Engineer: The target is a bacterial carrier domain-containing protein, possibly just one domain of it: MLDNHPQILSVVQEVIHQSSGVSLDRITPESTLFDDLAIDSIDMVDILFNLERKYAIELKIGEIEQYSKAEMGNEPFEIDQVITEKGLEVLRRIIPEIDATKLVQGITIHDIIRLITVRSLANMVAVQIDKKNS

The starting design is a 92-residue minibinder: SGPNLGAQAQIAFFDWYLYEKAPKKLAELKKERDRIGKELGKDSKAYKDLARFIEIREYQLALLIASFDGKAGSPEAKETARKLDAVLAAPN

Predicted complex (target, then binder):
């Protein structure tokens, strides 16, 4: 959990700064990676690679999938890239800071990706560190 | 609630990013590299710098894909890691 790793957020901020050149004072936990920080998609390769090496972790899809049942049960999160009604309900609970008027029927996976923040990335790292240490 | 707060978004992000977004950006960079090669020559610093950048990012992307797929320990991933280390060690 990110709460058990108080230094991960600052490490992620520094890696983003070093890879993208975005100044540290712009890199807040709430900053969205692609819209607020305008991180170049190829700089993101460098960011993810450096985080994996820094913490000796792997962002394995199989390990991430085991947590999806707690969020969704047996219901799909998306169908043909369109977020399901159950998916929207989960997103509203998980990311309460999002303007609920943006979480409407018809939004896509790509719309949700644009909401991924610096804190989201830090949490992904923390989860993988916890798995490595368990 | 818990460590799964982005599980479905994480899966969607990595699937889209690693297999679509980053490869398309690399293809764009390769076109720019080729244009620079035609305009300034392949011996130009601009060409060599971009070519090296593209090579590094391609190896990094391949290693991320291997990690995501659970194949970080494969012979292919180890060879890619060796190539990345070699290109990083080479003088500019």
């Amino acid at each position: 959990m990110l709460d058990n790793h108080p230094q991960i957020l600052s490490v992620v901020q520094e890696v983003i700064h070093q890879s993208s050149g975005v100044s540290l004072d712009r890199i807040t936990p709430e900053s969205t990676l692609f819209d607020d920080l305008a991180i170049d998609s190829i700089d993101m390769v460098d960011i993810l690679f450096n985080l994996e090496r820094k913490y000796a972790i792997e962002l394995k899809i199989g390990e991430i999938e085991q947590y999806s049942k707690a969020e969704m049960g047996n219901e799909p999160f998306e169908i043909d890239q369109v977020i399901t009604e159950k998916g929207l309900e989960v997103l509203r609970r998980i990311i309460p800071e999002i303007d609920a008027t943006k979480l409407v029927q018809g939004i896509t996976i790509h719309d949700i990706i644009r909401l991924i923040t610096v804190r989201s990335l830090a949490n992904m790292v923390a989860v993988q560190i916890d798995k490595k240490n368990s | 609630s818990g460590p799964n707060l982005g599980a479905q978004a994480q899966i969607a992000f990595f699937d889209w990013y690693l297999y679509e977004k980053a490869p398309k950006k690399l293809a764009e960079l390769k076109k720019e590299r080729d244009r620079i090669g035609k305009e300034l020559g392949k011996d130009s610093k601009a060409y060599k710098d971009l070519a090296r950048f593209i090579e590094i990012r391609e190896y990094q992307l391949a290693l991320l894909i291997a990690s995501f797929d659970g194949k970080a320990g494969s012979p292919e991933a180890k060879e890619t890691a060796r190539k990345l280390d070699a290109v990083l060690a080479a003088p500019n």

Where do they meet?

Analyst: Binder helix 1 lies along a largely nonpolar target surface that includes Phe34, Met44, Ile113 and Met124. Helix 2 follows target Ile42, Val45 and Phe49, beside the acidic Asp46 and Glu52, and helix 3 reaches target Arg53. All structures and outcomes here are computed, and none is measured.

Engineer: The starting design is our reference. What happens with Asn4Asp and Tyr17Phe?

Analyst: Binder Asn4 grazes target Ile94, while Tyr17 rests among target Ser41, Met44, Val45 and Leu48, hydrogen-bonding to the backbone at Ser41 and Val45. The variant ranks higher and becomes the reference. Phe17 keeps those neighbours without the hydrogen bonds, and Asp4 also brushes target Asn123. A plain ring may suit this greasy patch, though either edit could be responsible.

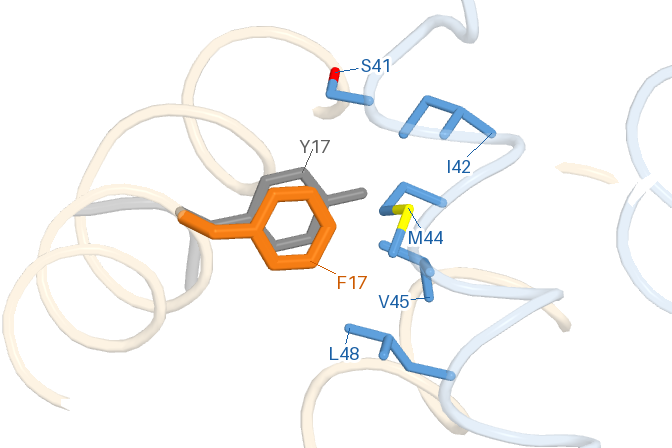
Tyr17Phe, with the old side chain gray, the new one orange, and target residues including Ser41, Met44 and Val45 blue. Only one of the repeated predictions is pictured each time, with dashes for its possible hydrogen bonds; the text goes by what most predictions agree on, which may be fewer bonds.

Engineer: And Lys21Phe with Ser67Ala?

Analyst: Binder Lys21 touches target Ser41, and Ser67 hydrogen-bonds to target Glu52 beside Glu58. This ranks far lower. The binder shifts, with Phe21 against target Ile109, His110 and Ile113. Ala67 cannot make the hydrogen bond, so a lost anchor or a ring favoring another pose could explain it.

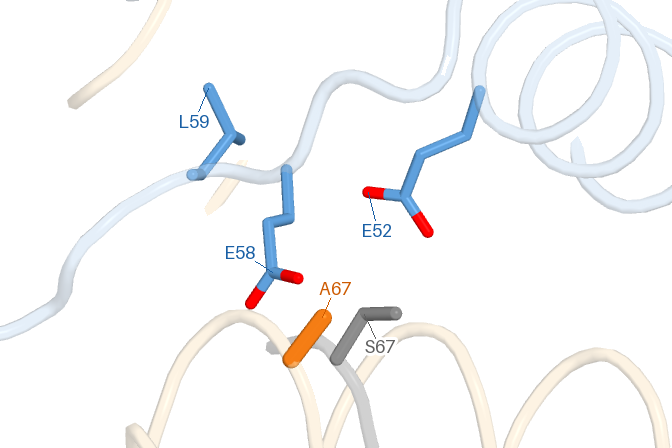
Ser67Ala beside target Glu52, Glu58 and Leu59.

Engineer: What about Ile11Val and Ala72Val?

Analyst: Binder Ile11 contacts target Ile64 and Glu65, and Ala72, in a loop, meets target Glu58. The pair ranks lower. Val72 keeps its partner, but Val11 holds only Ile64, and hydrogen bonds to target Ser68 and Glu71 disappear. The shorter side chain may seat helix 1 less securely.

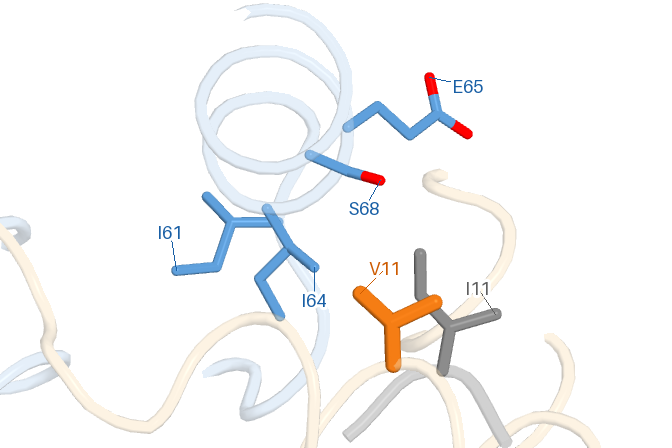
Ile11Val near target Ile61, Ile64 and Glu65.

Engineer: How do Phe13Leu and Trp16His fare?

Analyst: Both binder rings touch target Phe34 and Ile113; Phe13 also reaches target Leu48 and Ile116, and Trp16 target His110. This variant ranks higher, so both edits join the reference. Leu13 now meets target Ile112, His16 only skims His110, and the pose changes, bringing binder Leu5 against target Tyr67, Glu71 and Ile94. Less bulk plausibly lets helix 1 settle differently, but neither edit is isolated.

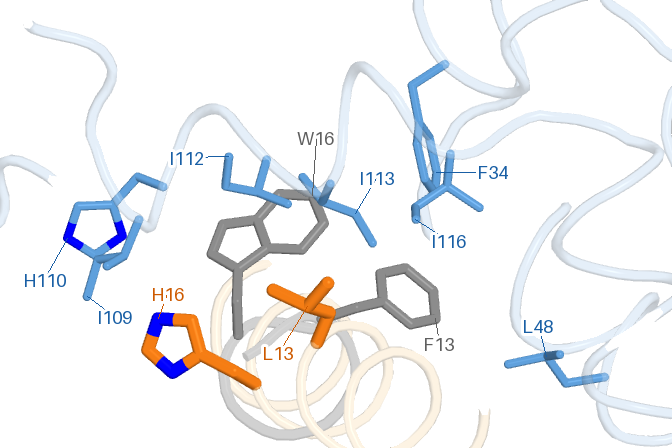
Phe13Leu and Trp16His with target Phe34, His110, Ile112 and Ile113.

Engineer: Suppose the edits are Gln8Glu and Ser67Thr.

Analyst: Binder Gln8 now hydrogen-bonds to the target backbone at Lys60 and Gly62, and Ser67 to target Glu52. The result ranks far lower. In a shifted pose, Glu8 bonds to the backbone of target Phe77, while Thr67 touches target Glu58 and loses the Glu52 bond. Glutamate lacks glutamine's amide donor, and threonine's branch may misalign its hydroxyl.

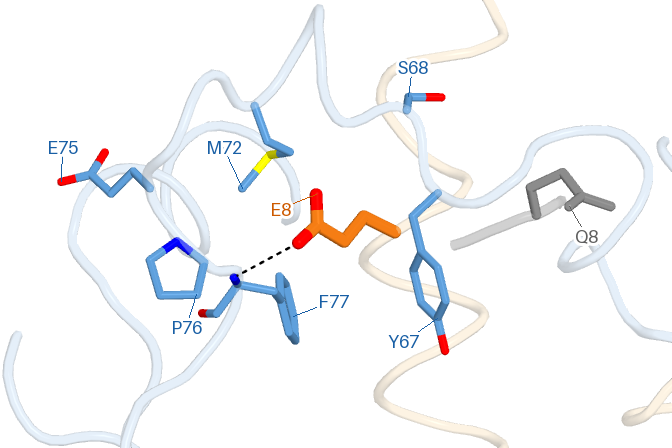
Gln8Glu near target Ser68 and Phe77, with the old binder laid onto the new pose.

Engineer: What comes of Arg57Val and Gly70Arg?

Analyst: Binder Arg57 lies against target Ile42 and forms a salt bridge with Asp46; Gly70 grazes target Glu58 and Lys60. Together the edits rank far lower. Val57 retains only Ile42, and Arg70 brushes target Gly62. Losing the charge pair is a likely cost, though replacing a flexible loop glycine could contribute.

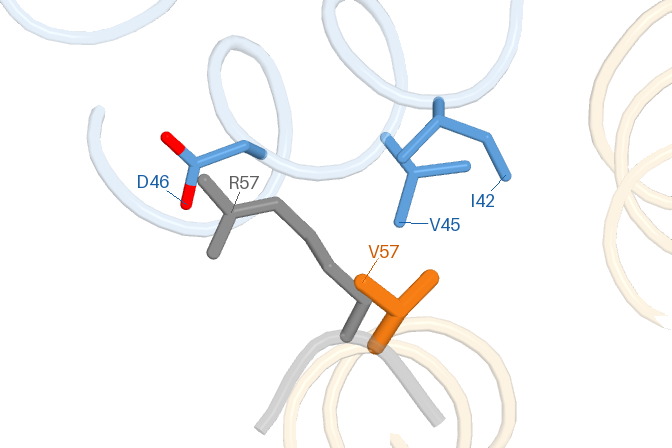
Arg57Val facing target Ile42, Val45 and Asp46.

Engineer: And Asp4Asn with Lys25Arg?

Analyst: Binder Asp4 lightly touches target Val127 and Lys131, and Lys25 leans on target Ile42. The ranking is essentially unchanged, and the reference stays. Asn4 meets target Tyr67, while Arg25 keeps Ile42. Both positions seem to tolerate similar side chains.

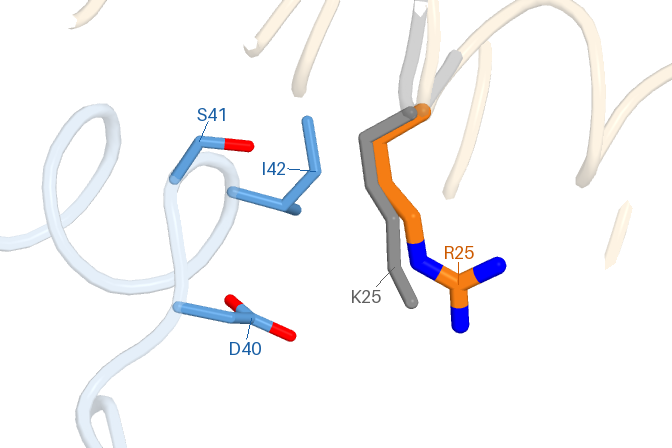
Lys25Arg beside target Asp40, Ser41 and Ile42.

Engineer: What about Arg57Met and Asp85Glu?

Analyst: Both original residues form salt bridges, binder Arg57 with target Asp46 and binder Asp85 with target Arg53. This variant ranks far lower. Its placement is too uncertain to describe contacts. Methionine cannot replace arginine's charge, which may matter, but the longer acid could also be involved.

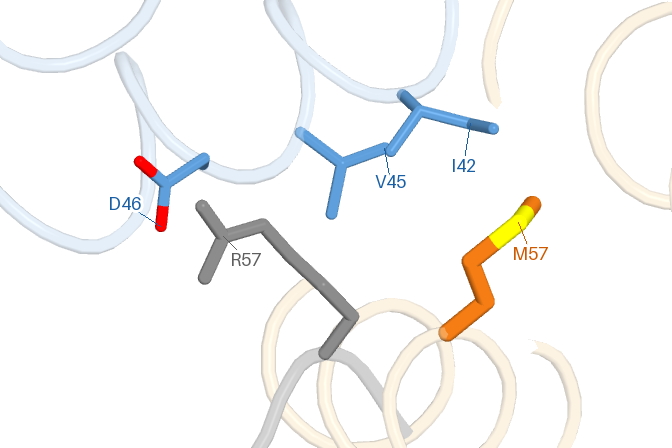
Arg57Met with target Ile42, Val45 and Asp46.

Engineer: How does Lys25Arg do alongside Arg57Ser?

Analyst: Binder Lys25 and Arg57 both contact target Ile42, with Arg57 also pairing with Asp46. The combination ranks lower. The pose moves, Arg25 stays on Ile42, and Ser57 scarcely reaches target Ile42 and Val45. Since Lys25Arg appears tolerated earlier, losing Arg57 is the likelier cause.

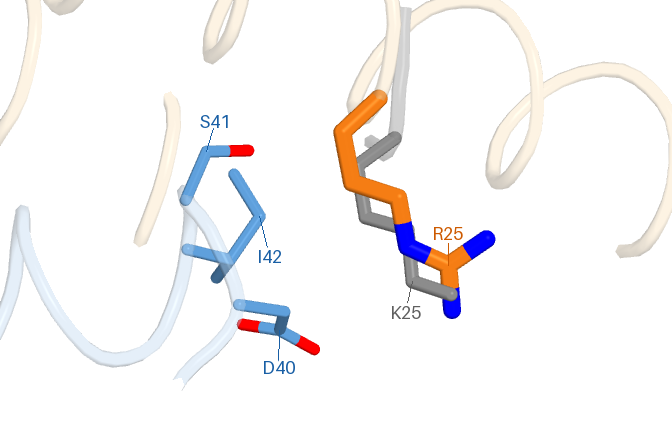
Lys25Arg in this variant, near target Asp40, Ser41 and Ile42.

Engineer: Consider Pro3Tyr and Gln10Met.

Analyst: Binder Pro3 touches target Met1. Gln10 sits among target Ile95, Ile116, Ser120 and Met124, hydrogen-bonding to the Ser120 backbone. These edits rank lower. Tyr3 adds target Asn123, but Met10 loses Ile95 and the hydrogen bond, suggesting that a polar tip is useful even among nonpolar neighbours. Removing proline may also alter the start of the helix.

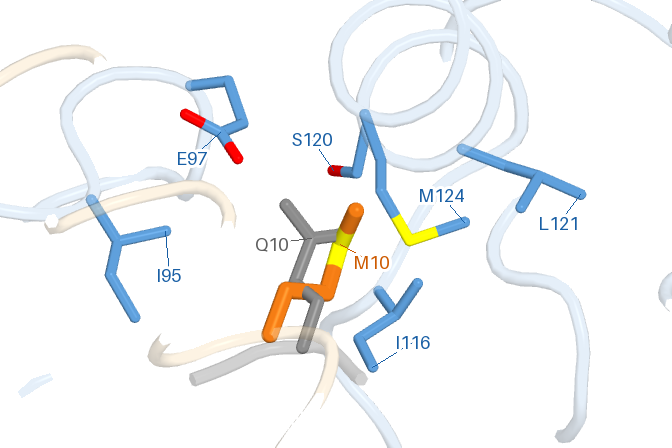
Gln10Met among target Ile95, Ile116, Ser120 and Met124.

Engineer: What do Leu64Phe and Leu84Glu do?

Analyst: Binder Leu64 nestles among target Val45, Leu48, Phe49 and Glu52, and binder Leu84 also covers Phe49. The variant ranks far lower. Phe64 trades Leu48 and Glu52 for target Lys60, while Glu84 leaves Phe49 and only grazes target Arg53. The ring may fit poorly, and the acid probably strips useful nonpolar cover from Phe49.

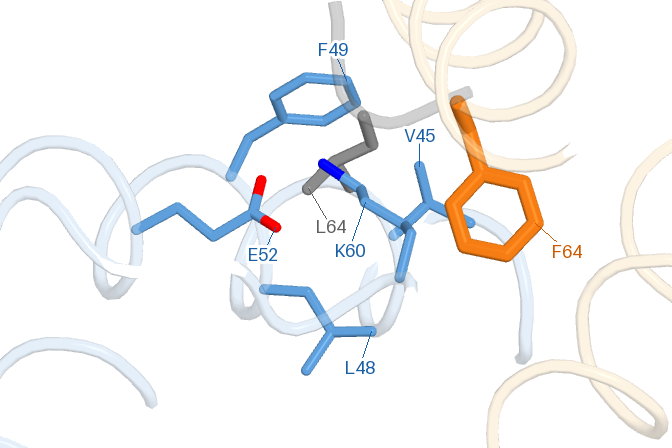
Leu64Phe against target Val45, Leu48, Phe49 and Lys60.

Engineer: And Leu13Val with Ala22Asn?

Analyst: Binder Leu13 contacts target Ile112, and Ala22 is just within reach of target Ser41, Ile42 and Val45. This pair ranks far lower. Val13 moves to target Ile113, and Asn22 gains hydrogen bonds to Ser41 and the Ile42 backbone. The binder shifts, however, pulling its Ala7 off target Met124 and Val127, so the new bonds may come at the expense of overall fit.

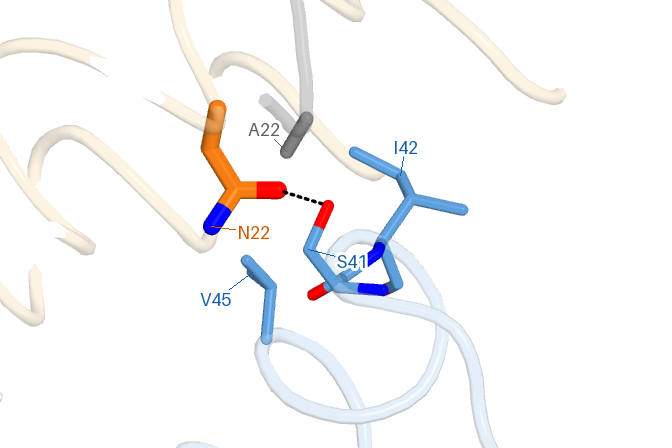
Ala22Asn beside target Ser41, Ile42 and Val45.

Engineer: How about Gln60Glu and Gly70Leu?

Analyst: Binder Gln60 hydrogen-bonds to target Asp46 and touches Phe49, while Gly70 skims target Glu58 and Lys60. The design ranks far lower. Glu60 puts a negative charge beside Asp46, and Leu70 meets Lys60. Repulsion is a plausible cause, although the loop glycine is again replaced too.

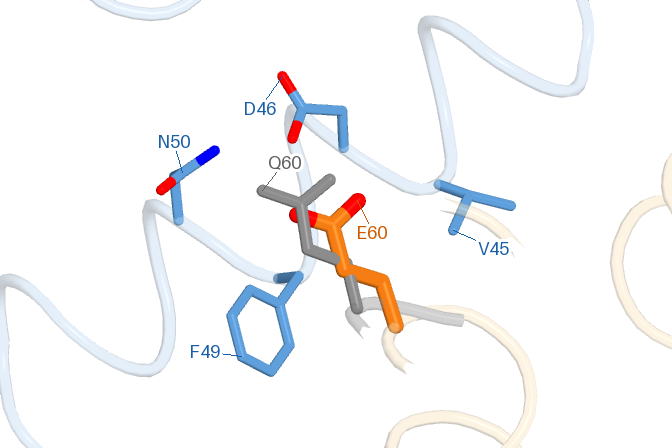
Gln60Glu near target Asp46 and Phe49.

Engineer: What follows from Leu29Ile and Arg57Leu?

Analyst: Binder Leu29 brushes target Ile42, where Arg57 also rests while pairing with target Asp46. This ranks far lower. Both new residues contact Ile42 in a shifted pose, and Leu57 adds target Val45. Extra nonpolar contact apparently does not compensate for the missing salt bridge.

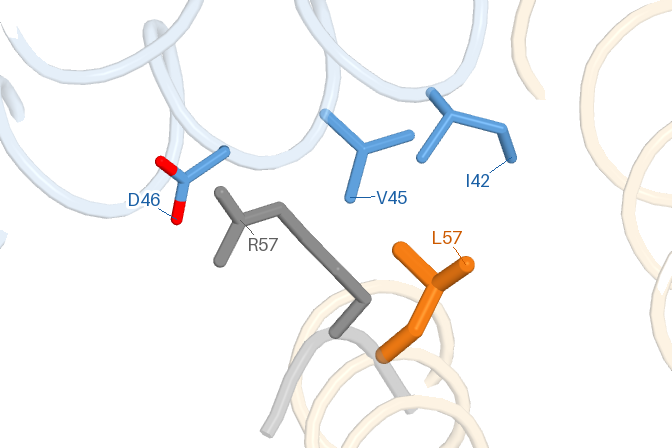
Arg57Leu facing target Ile42, Val45 and Asp46.

Engineer: And Phe17Leu with Ser67Trp?

Analyst: Binder Phe17 touches target Phe34, Ser41 and Ile113, and Ser67 bonds to target Glu52. The variant ranks far lower. With the binder displaced, Leu17 exchanges Phe34 and Ile113 for target Met44. Trp67 lies against target Phe49 and Glu52 without the hydrogen bond. Reduced reach at 17 or the lost bond at 67 could account for it.

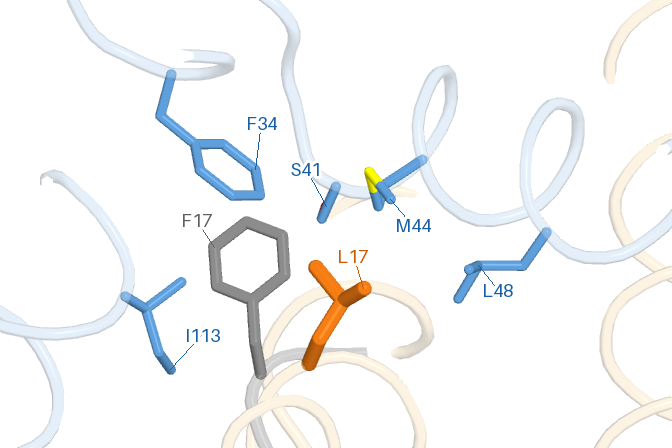
Phe17Leu among target Phe34, Ser41, Met44 and Ile113.

Engineer: What about Ser1Gln and Phe68Val?

Analyst: Binder Ser1 has no steady partner. Phe68 rests on target Leu59 and makes backbone-to-backbone hydrogen bonds with Leu59 and Ile61. These edits rank far lower. Gln1 grazes target Arg93 and Ile94, while Val68 loses those bonds and merely brushes target Gly62. The ring may be what holds the binder's backbone in position.

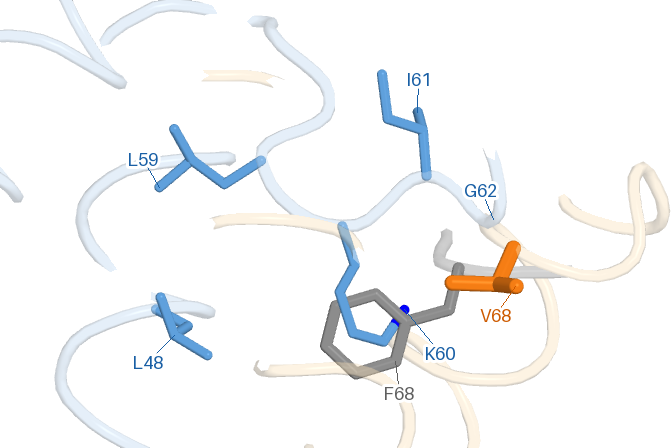
Phe68Val beside target Leu59, Ile61 and Gly62.

Engineer: Which design ranks highest overall?

Analyst: The one carrying Asn4Asp, Phe13Leu, Trp16His and Tyr17Phe. It ranks higher than the start and has a confidently predicted interface. Its sequence is: SGPDLGAQAQIALFDHFLYEKAPKKLAELKKERDRIGKELGKDSKAYKDLARFIEIREYQLALLIASFDGKAGSPEAKETARKLDAVLAAPN

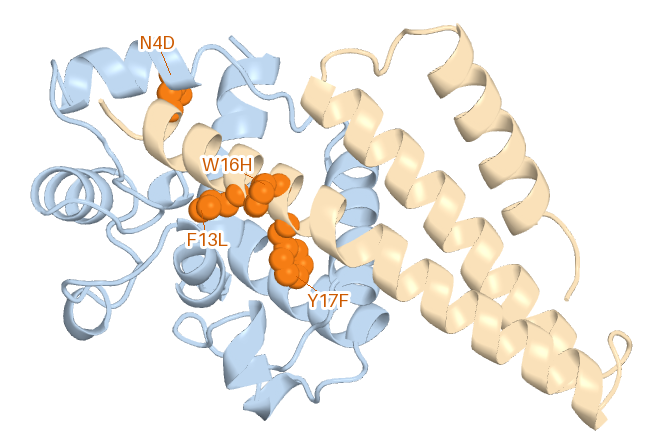
The final complex, with the target pale blue, the binder pale orange, and side chains that differ from the start as orange spheres.

Engineer: So what does this target want from a binder?

Analyst: The edits come in pairs, so individual preferences are inferences. On binder helix 1, the predictions favor Phe17 and the smaller Leu13 and His16. In that arrangement, binder Phe14, never edited, sits among target Phe34, Met44, Leu48 and Met124. Ile11 adds nonpolar contact, and glutamines at 8 and 10 bond to the target's backbone.

On helix 2, they favor Arg57 and neutral Gln60 facing target Asp46, a small hydroxyl at 67 for target Glu52, and Phe68 against the target loop at Leu59. Binder leucines at 64 and, on helix 3, at 84 cover target Phe49, while Asp85 pairs with target Arg53.

Every variant replacing binder Arg57, Ser67 or Gly70 ranks lower or far lower. The predictions also argue against acids at binder positions 8, 60 and 84, aromatic bulk at 21 and 64, and valine at 13 or 68. Above all, they favor a close nonpolar fit that keeps the surrounding hydrogen bonds and salt bridges in place.